# Tuning a nanobody against a HigA antidote protein

The target is a HigA family addiction module antidote protein from a Verrucomicrobiota bacterium.

Target sequence: MNPTASRIHPGIILRTEFFEPMAITQLAAAKATGIPQSRLSEILAGRRSITPDTAARLGRYFRVDPRNWLNLQVAFDLWKLEQASGRQLNRDVKPLVAA

Starting nanobody, numbered sequentially: QVQLVESGGRLVQTGGSLRLSCAASGDTASVDRMGWFRQAPGKEREFVAAINLLFDMKYYADSVAGRFTISRDNAKNTVALQMNSLKPEDTAIYYCAASGIGRPLGEMDYWGQGTQVTVSS

Folding the sequences together gives this model.
Amino acid sequence: MNPTASRIHPGIILRTEFFEPMAITQLAAAKATGIPQSRLSEILAGRRSITPDTAARLGRYFRVDPRNWLNLQVAFDLWKLEQASGRQLNRDVKPLVAA
Amino acid sequence: QVQLVESGGRLVQTGGSLRLSCAASGDTASVDRMGWFRQAPGKEREFVAAINLLFDMKYYADSVAGRFTISRDNAKNTVALQMNSLKPEDTAIYYCAASGIGRPLGEMDYWGQGTQVTVSS
Repeated sequence: MNPTASRIHPGIILRTEFFEPMAITQLAAAKATGIPQSRLSEILAGRRSITPDTAARLGRYFRVDPRNWLNLQVAFDLWKLEQASGRQLNRDVKPLVAA
Repeated sequence: QVQLVESGGRLVQTGGSLRLSCAASGDTASVDRMGWFRQAPGKEREFVAAINLLFDMKYYADSVAGRFTISRDNAKNTVALQMNSLKPEDTAIYYCAASGIGRPLGEMDYWGQGTQVTVSS
């Protein structure tokens, strides 16, 4: 995964790499995928996570592996957690020491 | 720093075909998107085609759709533009470009020096 891409919410990537260049409206995509338009809007704004159900629907719609969306979501979530709590996690958790 | 090297530009007759190639080198881990732009004399540079390397998604300008095909070559970090049914209007300098994702297609970070394509009547 490109380190820059892991710092971008997957909904932003969905917007800039699929919706905008393909001129797809949120209404058309919501109708075709069954994802509520308000949920799709929040995803595309980077305010809502892509779930497995959403990834499966988007994967069928765009003919891409749904794991691509989930991998991007996991990468973003881990990056965000590291920014917010990384130092605390280092204090709280020590690596396992082998005998 | 990413370096892009285009090749394949030449003179061809109307209706002919041509294949352009672009190889990326350097810090290619930051490249998620590669594409082609062109600039004819006296005109602004315009988008031709792009490929998203993460999703294998391809994008084409309306003026070339159905005639041009962007693809990855067998070599790593190389893209090609197959140009069929060429018209005099396709005459331009063709630039390879590359970027990360999450931004408009026109916002490319790296540009090649260009390769001339000339289509004669």

None of these binders has been made or tested; all structures and outcomes are computed.

## 1. Y59W and G102H

Should I prioritize Y59W with G102H? No, predicted binding falls far below that of the reference, the best design so far, which remains the starting nanobody.

In the binder's CDR2, Tyr59 hydrogen-bonds to the backbone of target Glu17. In CDR3, the Gly102 backbone bonds to target Thr16 and Glu17. The mutant cannot be placed reliably, and either mutation could be responsible.

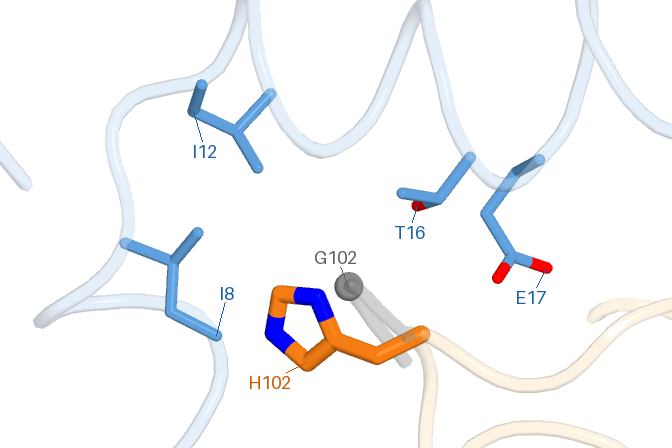
G102H is shown with the old residue gray, the new one orange, and target Ile8, Ile12, Thr16 and Glu17 blue. Throughout, dashed lines are the polar contacts of just the one model drawn; the text follows the consensus of the predictions, so the two can differ.

## 2. Y59W and I101V

Would you keep or drop Y59W with I101V? Either way; predicted binding hardly shifts, and the reference stays.

Binder Trp59 still rests against target Pro21 but loses tyrosine's contacts with Glu17. In CDR3, the shorter Val101 retains target Ile13 and Glu17 but loses Ala5. New CDR1 contacts with target Asn2 and Pro3 may compensate. Since tryptophan is tolerated here, G102H is the likelier culprit in mutant 1.

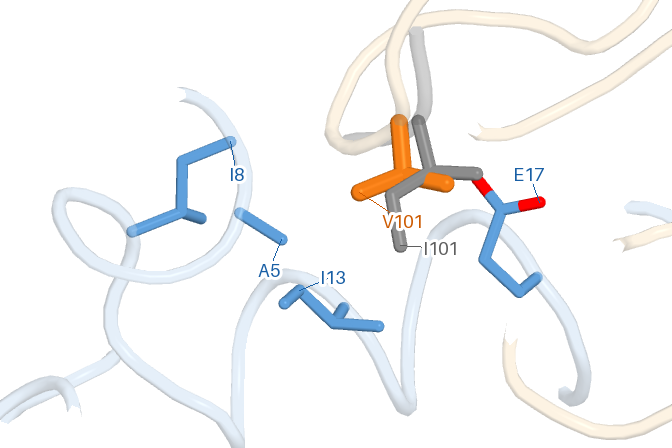
I101V appears beside target Ala5, Ile8, Ile13 and Glu17.

## 3. S30N and F55Y

Relative to the reference, would S30N with F55Y raise or lower binding? Lower it, the prediction says.

Ser30 in CDR1 only grazes target Asn2, whereas Phe55 in CDR2 nestles among target Phe18, Val64, Asn68, Trp69 and Leu72. A hydroxyl may suit this largely nonpolar patch poorly, though no dependable structure separates the two mutations.

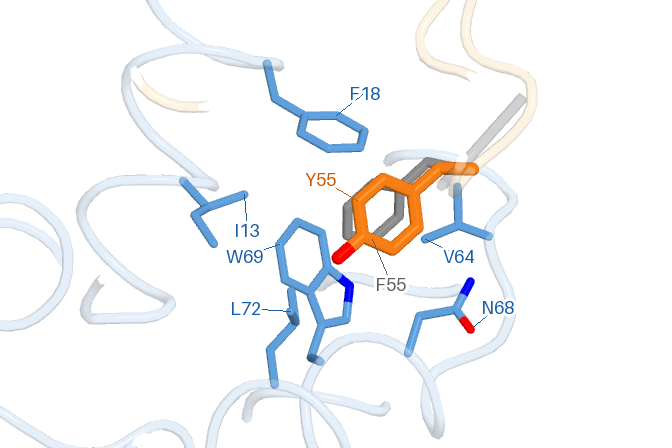
F55Y is overlaid on the reference pose, near target Phe18, Val64, Trp69 and Leu72.

## 4. M57W

Would M57W make a stronger or weaker candidate? Weaker, as modelled.

Met57 in CDR2 lies against target Phe18 and Met22. The mutant's placement is uncertain, but a rigid double ring may be too bulky for a space that flexible methionine fits.

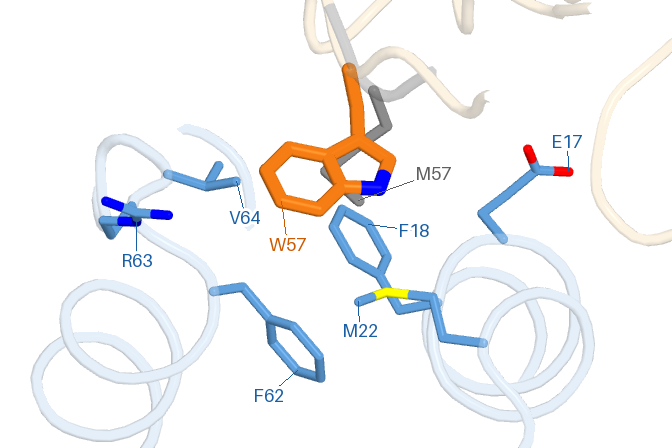
M57W is shown with target Phe18, Met22, Phe62 and Val64.

## 5. A29P, L54P and G102Q

Should I prioritize A29P, L54P and G102Q together? No, predicted binding drops steeply.

The backbone of Ala29 in CDR1 bonds to target Asn2, and Leu54 in CDR2 brushes target Ala5 and Asn68. Prolines could distort both loops, while glutamine could crowd binder position 102 against the target helix. No clear pose emerges to distinguish these causes.

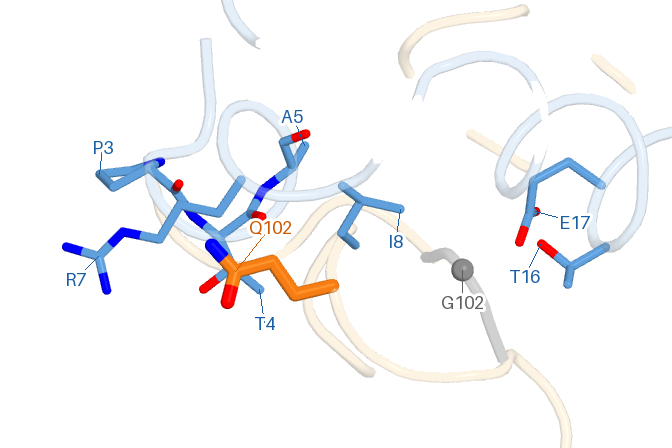
G102Q is superimposed on the reference pose, near target Ala5, Ile8, Thr16 and Glu17.

## 6. F55Y and I101V

Would you keep or drop F55Y with I101V? Drop it; computed binding suffers.

The new contacts are unresolved. However, I101V is tolerated in mutant 2, while both F55Y mutants lose ground. This suggests that the target's hydrophobic patch prefers an unmodified phenyl ring.

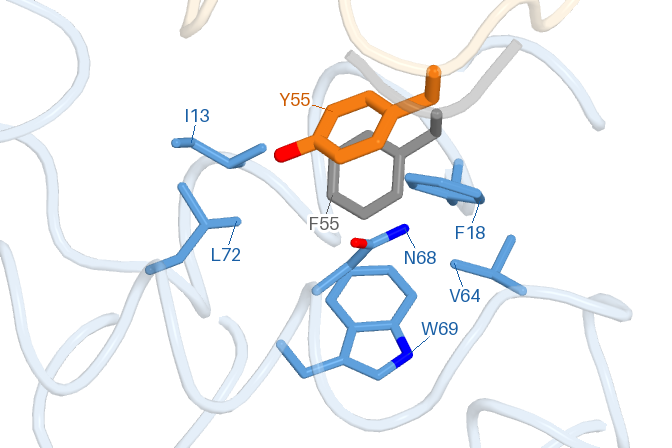
F55Y appears among target Ile13, Phe18, Val64, Trp69 and Leu72.

## 7. I101K, G102H and R103L

Would I101K, G102H and R103L be expected to raise or lower binding? Lower it, by a wide margin.

In CDR3, Ile101 touches target Ala5, Ile13 and Glu17, while Arg103 only skims Thr16 and Glu17. Lysine brings charge to a partly greasy site, and histidine again replaces binder Gly102. Either could hurt, but the mutant has no trustworthy pose.

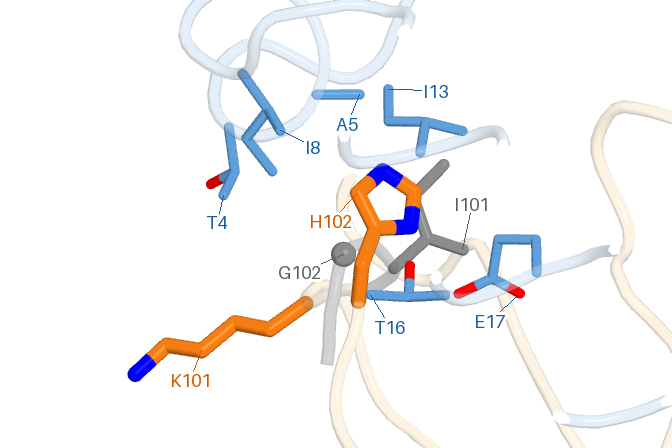
G102H and I101K are laid onto the reference pose, beside target Ala5, Ile13, Thr16 and Glu17.

## 8. M57I

Is the M57I mutant a stronger or weaker candidate? Weaker, by prediction.

Isoleucine is hydrophobic and close to methionine in size, yet contact with target Phe18 and Met22 can no longer be established. Its branch next to the backbone may be the wrong shape here.

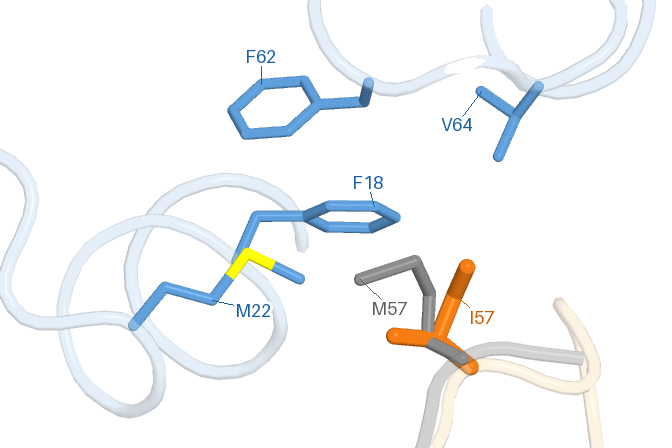
M57I is drawn with target Phe18, Met22, Phe62 and Val64.

## 9. G102R

Should I put G102R high on the list to make? No, predicted binding falls sharply.

This mutation alone leaves the nanobody without a convincing pose. Lacking a side chain, binder Gly102 probably lets the loop approach closely enough for backbone bonds to target Thr16 and Glu17. That also fits the histidine and glutamine results.

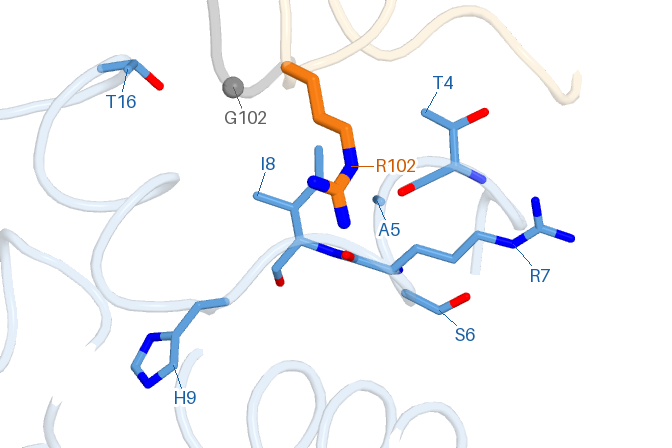
G102R is overlaid on the reference pose, near target Ala5, Arg7, Ile8 and Thr16.

## 10. N52I and L54I

Would you keep or drop N52I with L54I? Drop it; modelled binding suffers badly.

Asn52 in CDR2 hydrogen-bonds to target Glu17, which an isoleucine side chain cannot do. Binder Leu54 makes little contact, so that bond is the more plausible loss, although the mutations are not separated and the pose is uncertain.

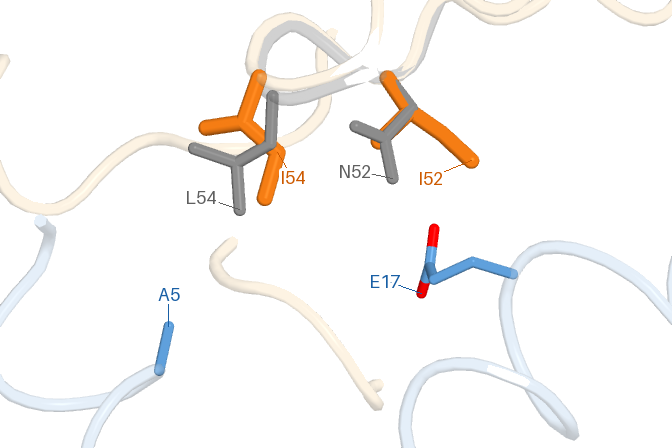
L54I and N52I are placed on the reference pose with target Ala5 and Glu17.

## 11. R33A

Compared with the reference, would R33A be expected to raise or lower binding? Lower it, and greatly.

Arg33 in CDR1 forms a salt bridge with target Glu17. Alanine has neither the charge nor the reach, and no reliable complex results. The pairing appears to anchor the interface.

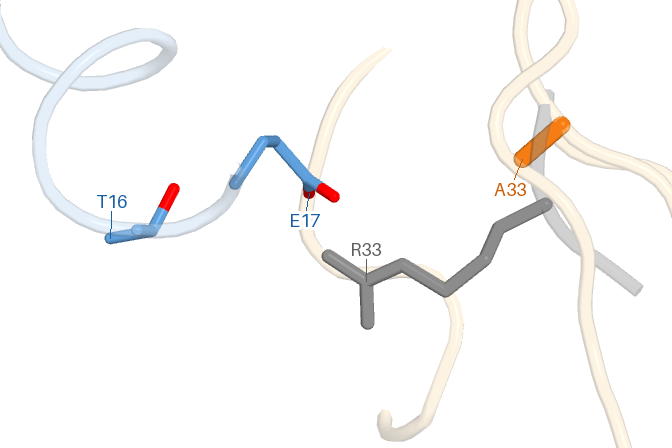
R33A is shown beside target Thr16 and Glu17.

## 12. A29S and M57L

Would A29S with M57L make a stronger or weaker candidate? Stronger, as predicted here, and it becomes the reference.

Binder Ser29 preserves the backbone bond to target Asn2, and Leu57 still meets target Phe18 and Met22. Binder Arg33 now also presses against target Glu17. Leucine branches farther out than isoleucine and may fit better, but neither mutation can be credited alone.

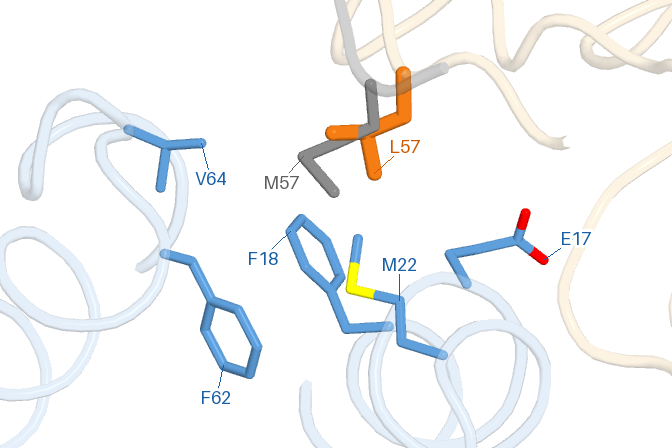
M57L appears with target Glu17, Phe18, Met22, Phe62 and Val64.

## 13. I101V

Should I prioritize I101V on this background? Yes, predicted binding rises, and it joins A29S and M57L in the reference.

Like the isoleucine it replaces, binder Val101 touches target Ile13 and Glu17, while binder Phe55 loses a contact with Ile13. These contacts do not explain the gain. Earlier companion mutations may have masked it, or it may depend on the new background.

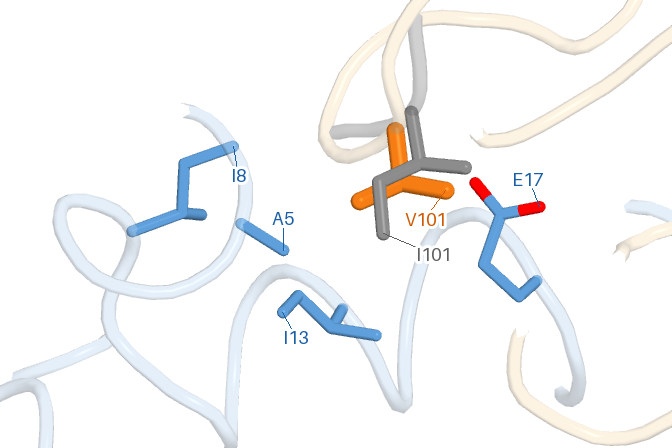
I101V is drawn near target Ala5, Ile8, Ile13 and Glu17.

## 14. S29E, D32S and L54H

Would you keep or drop S29E, D32S and L54H together? Drop them; predicted binding is far poorer.

In CDR1, Ser29 and Asp32 both hydrogen-bond to target Asn2. Changing them may loosen that hold, and histidine puts a polar ring at lightly engaged binder position 54. Without a settled pose, the cause stays open.

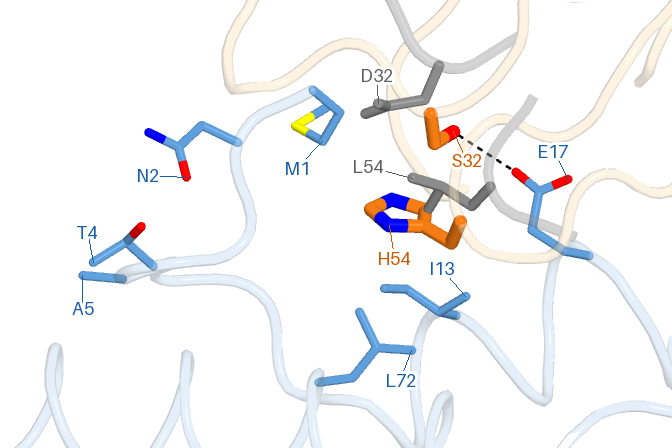
L54H and D32S are shown with target Asn2, Ala5, Ile13 and Glu17.

## 15. D32R, G102P and L105G

Would D32R, G102P and L105G raise or lower binding? Lower it substantially, according to the prediction.

Arginine reverses the binder's charge beside target Asn2. Proline stiffens the backbone where binder Gly102 bonds to target Thr16. Leu105 in CDR3 scarcely reaches target Pro21. New contacts are unknown, but losing Gly102 could suffice, as in mutant 9.

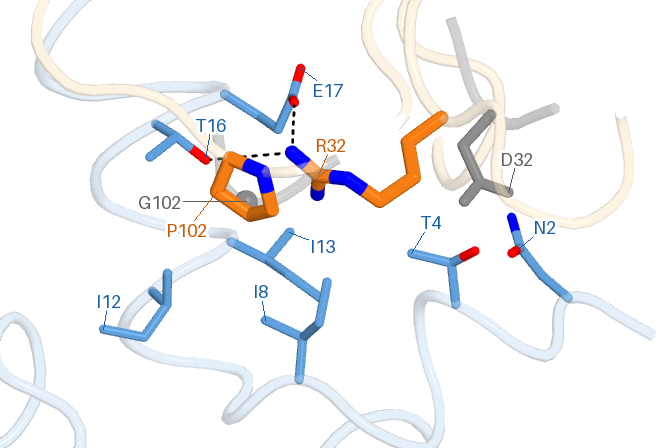
G102P and D32R appear near target Asn2, Ile13, Thr16 and Glu17.

## 16. L54E and L57S

Is L54E with L57S a stronger or weaker candidate? Much weaker, as computed.

Small, polar serine probably cannot replace binder Leu57 against target Phe18 and Met22, and Glu54 adds negative charge to a loop that engages target Glu17. Both are inferences, since the mutant's position is unclear.

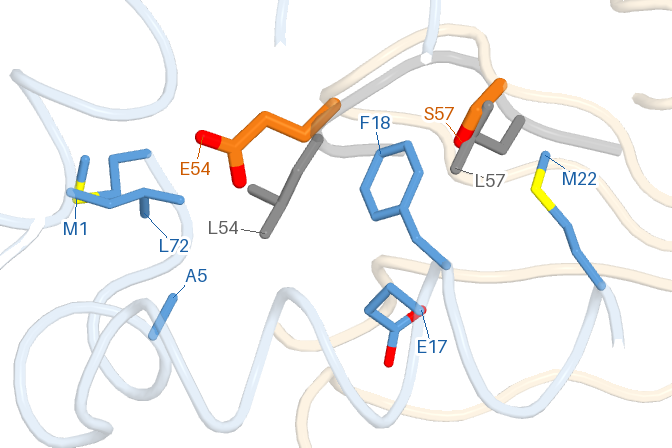
L57S and L54E are drawn with target Ala5, Glu17, Phe18 and Met22.

## 17. N52S, G100Y and P104R

Should I prioritize N52S, G100Y and P104R together? Yes, predicted binding rises, and all three enter the reference.

Binder Ser52 keeps the hydrogen bond to target Glu17. In CDR3, Gly100 and Pro104 have no lasting target contact; their replacements do more, with Tyr100 brushing target Thr4 and Arg104 forming a salt bridge to target Glu20. Binder Arg33 gains a bond to the backbone of target Thr16, and binder Leu54 meets target Ile13.

These gains apparently outweigh some lost packing at binder Arg33, Phe55 and Val101, and possible repulsion between binder Arg104 and target Arg15, and binder Asp32 and target Glu17. No single mutation can take the credit.

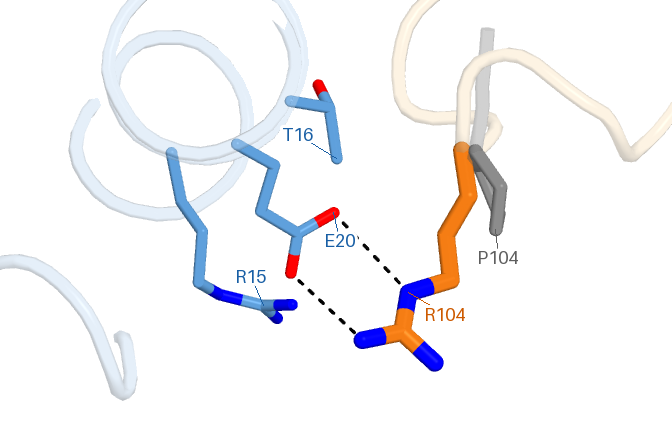
P104R is shown beside target Arg15, Thr16 and Glu20.

## What this target wants

The best design carries A29S, N52S, M57L, G100Y, I101V and P104R. It is predicted to bind far better than the start, with moderate confidence in its interface.

Final sequence: QVQLVESGGRLVQTGGSLRLSCAASGDTSSVDRMGWFRQAPGKEREFVAAISLLFDLKYYADSVAGRFTISRDNAKNTVALQMNSLKPEDTAIYYCAASYVGRRLGEMDYWGQGTQVTVSS

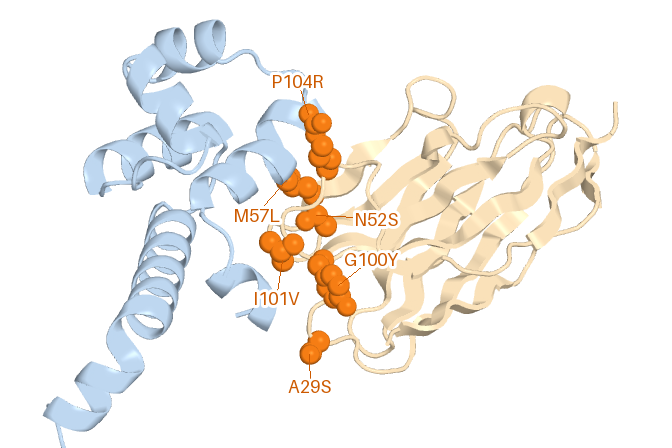
The final complex shows the target in pale blue, the binder in pale orange and the changed side chains as orange spheres.

The predictions favor surrounding target Glu17 with polar partners: arginine at binder position 33 and a small hydrogen-bonding side chain at 52. Binder Tyr59 also bonds there but seems more replaceable.

They also favor carefully sized hydrophobic groups on the binder: phenylalanine at 55 against target Phe18, Val64, Trp69 and Leu72, leucine at 57 against target Phe18 and Met22, and valine at 101 against target Ile13. At the edges, the CDR1 backbone holds target Asn2, and binder Arg104 may help by reaching target Glu20.

They argue against replacing binder Gly102, removing Arg33, or putting tryptophan or isoleucine at 57. Tyrosine at 55, isoleucine at 52 and serine at 57 also look unfavorable, though that evidence comes only from combined mutations.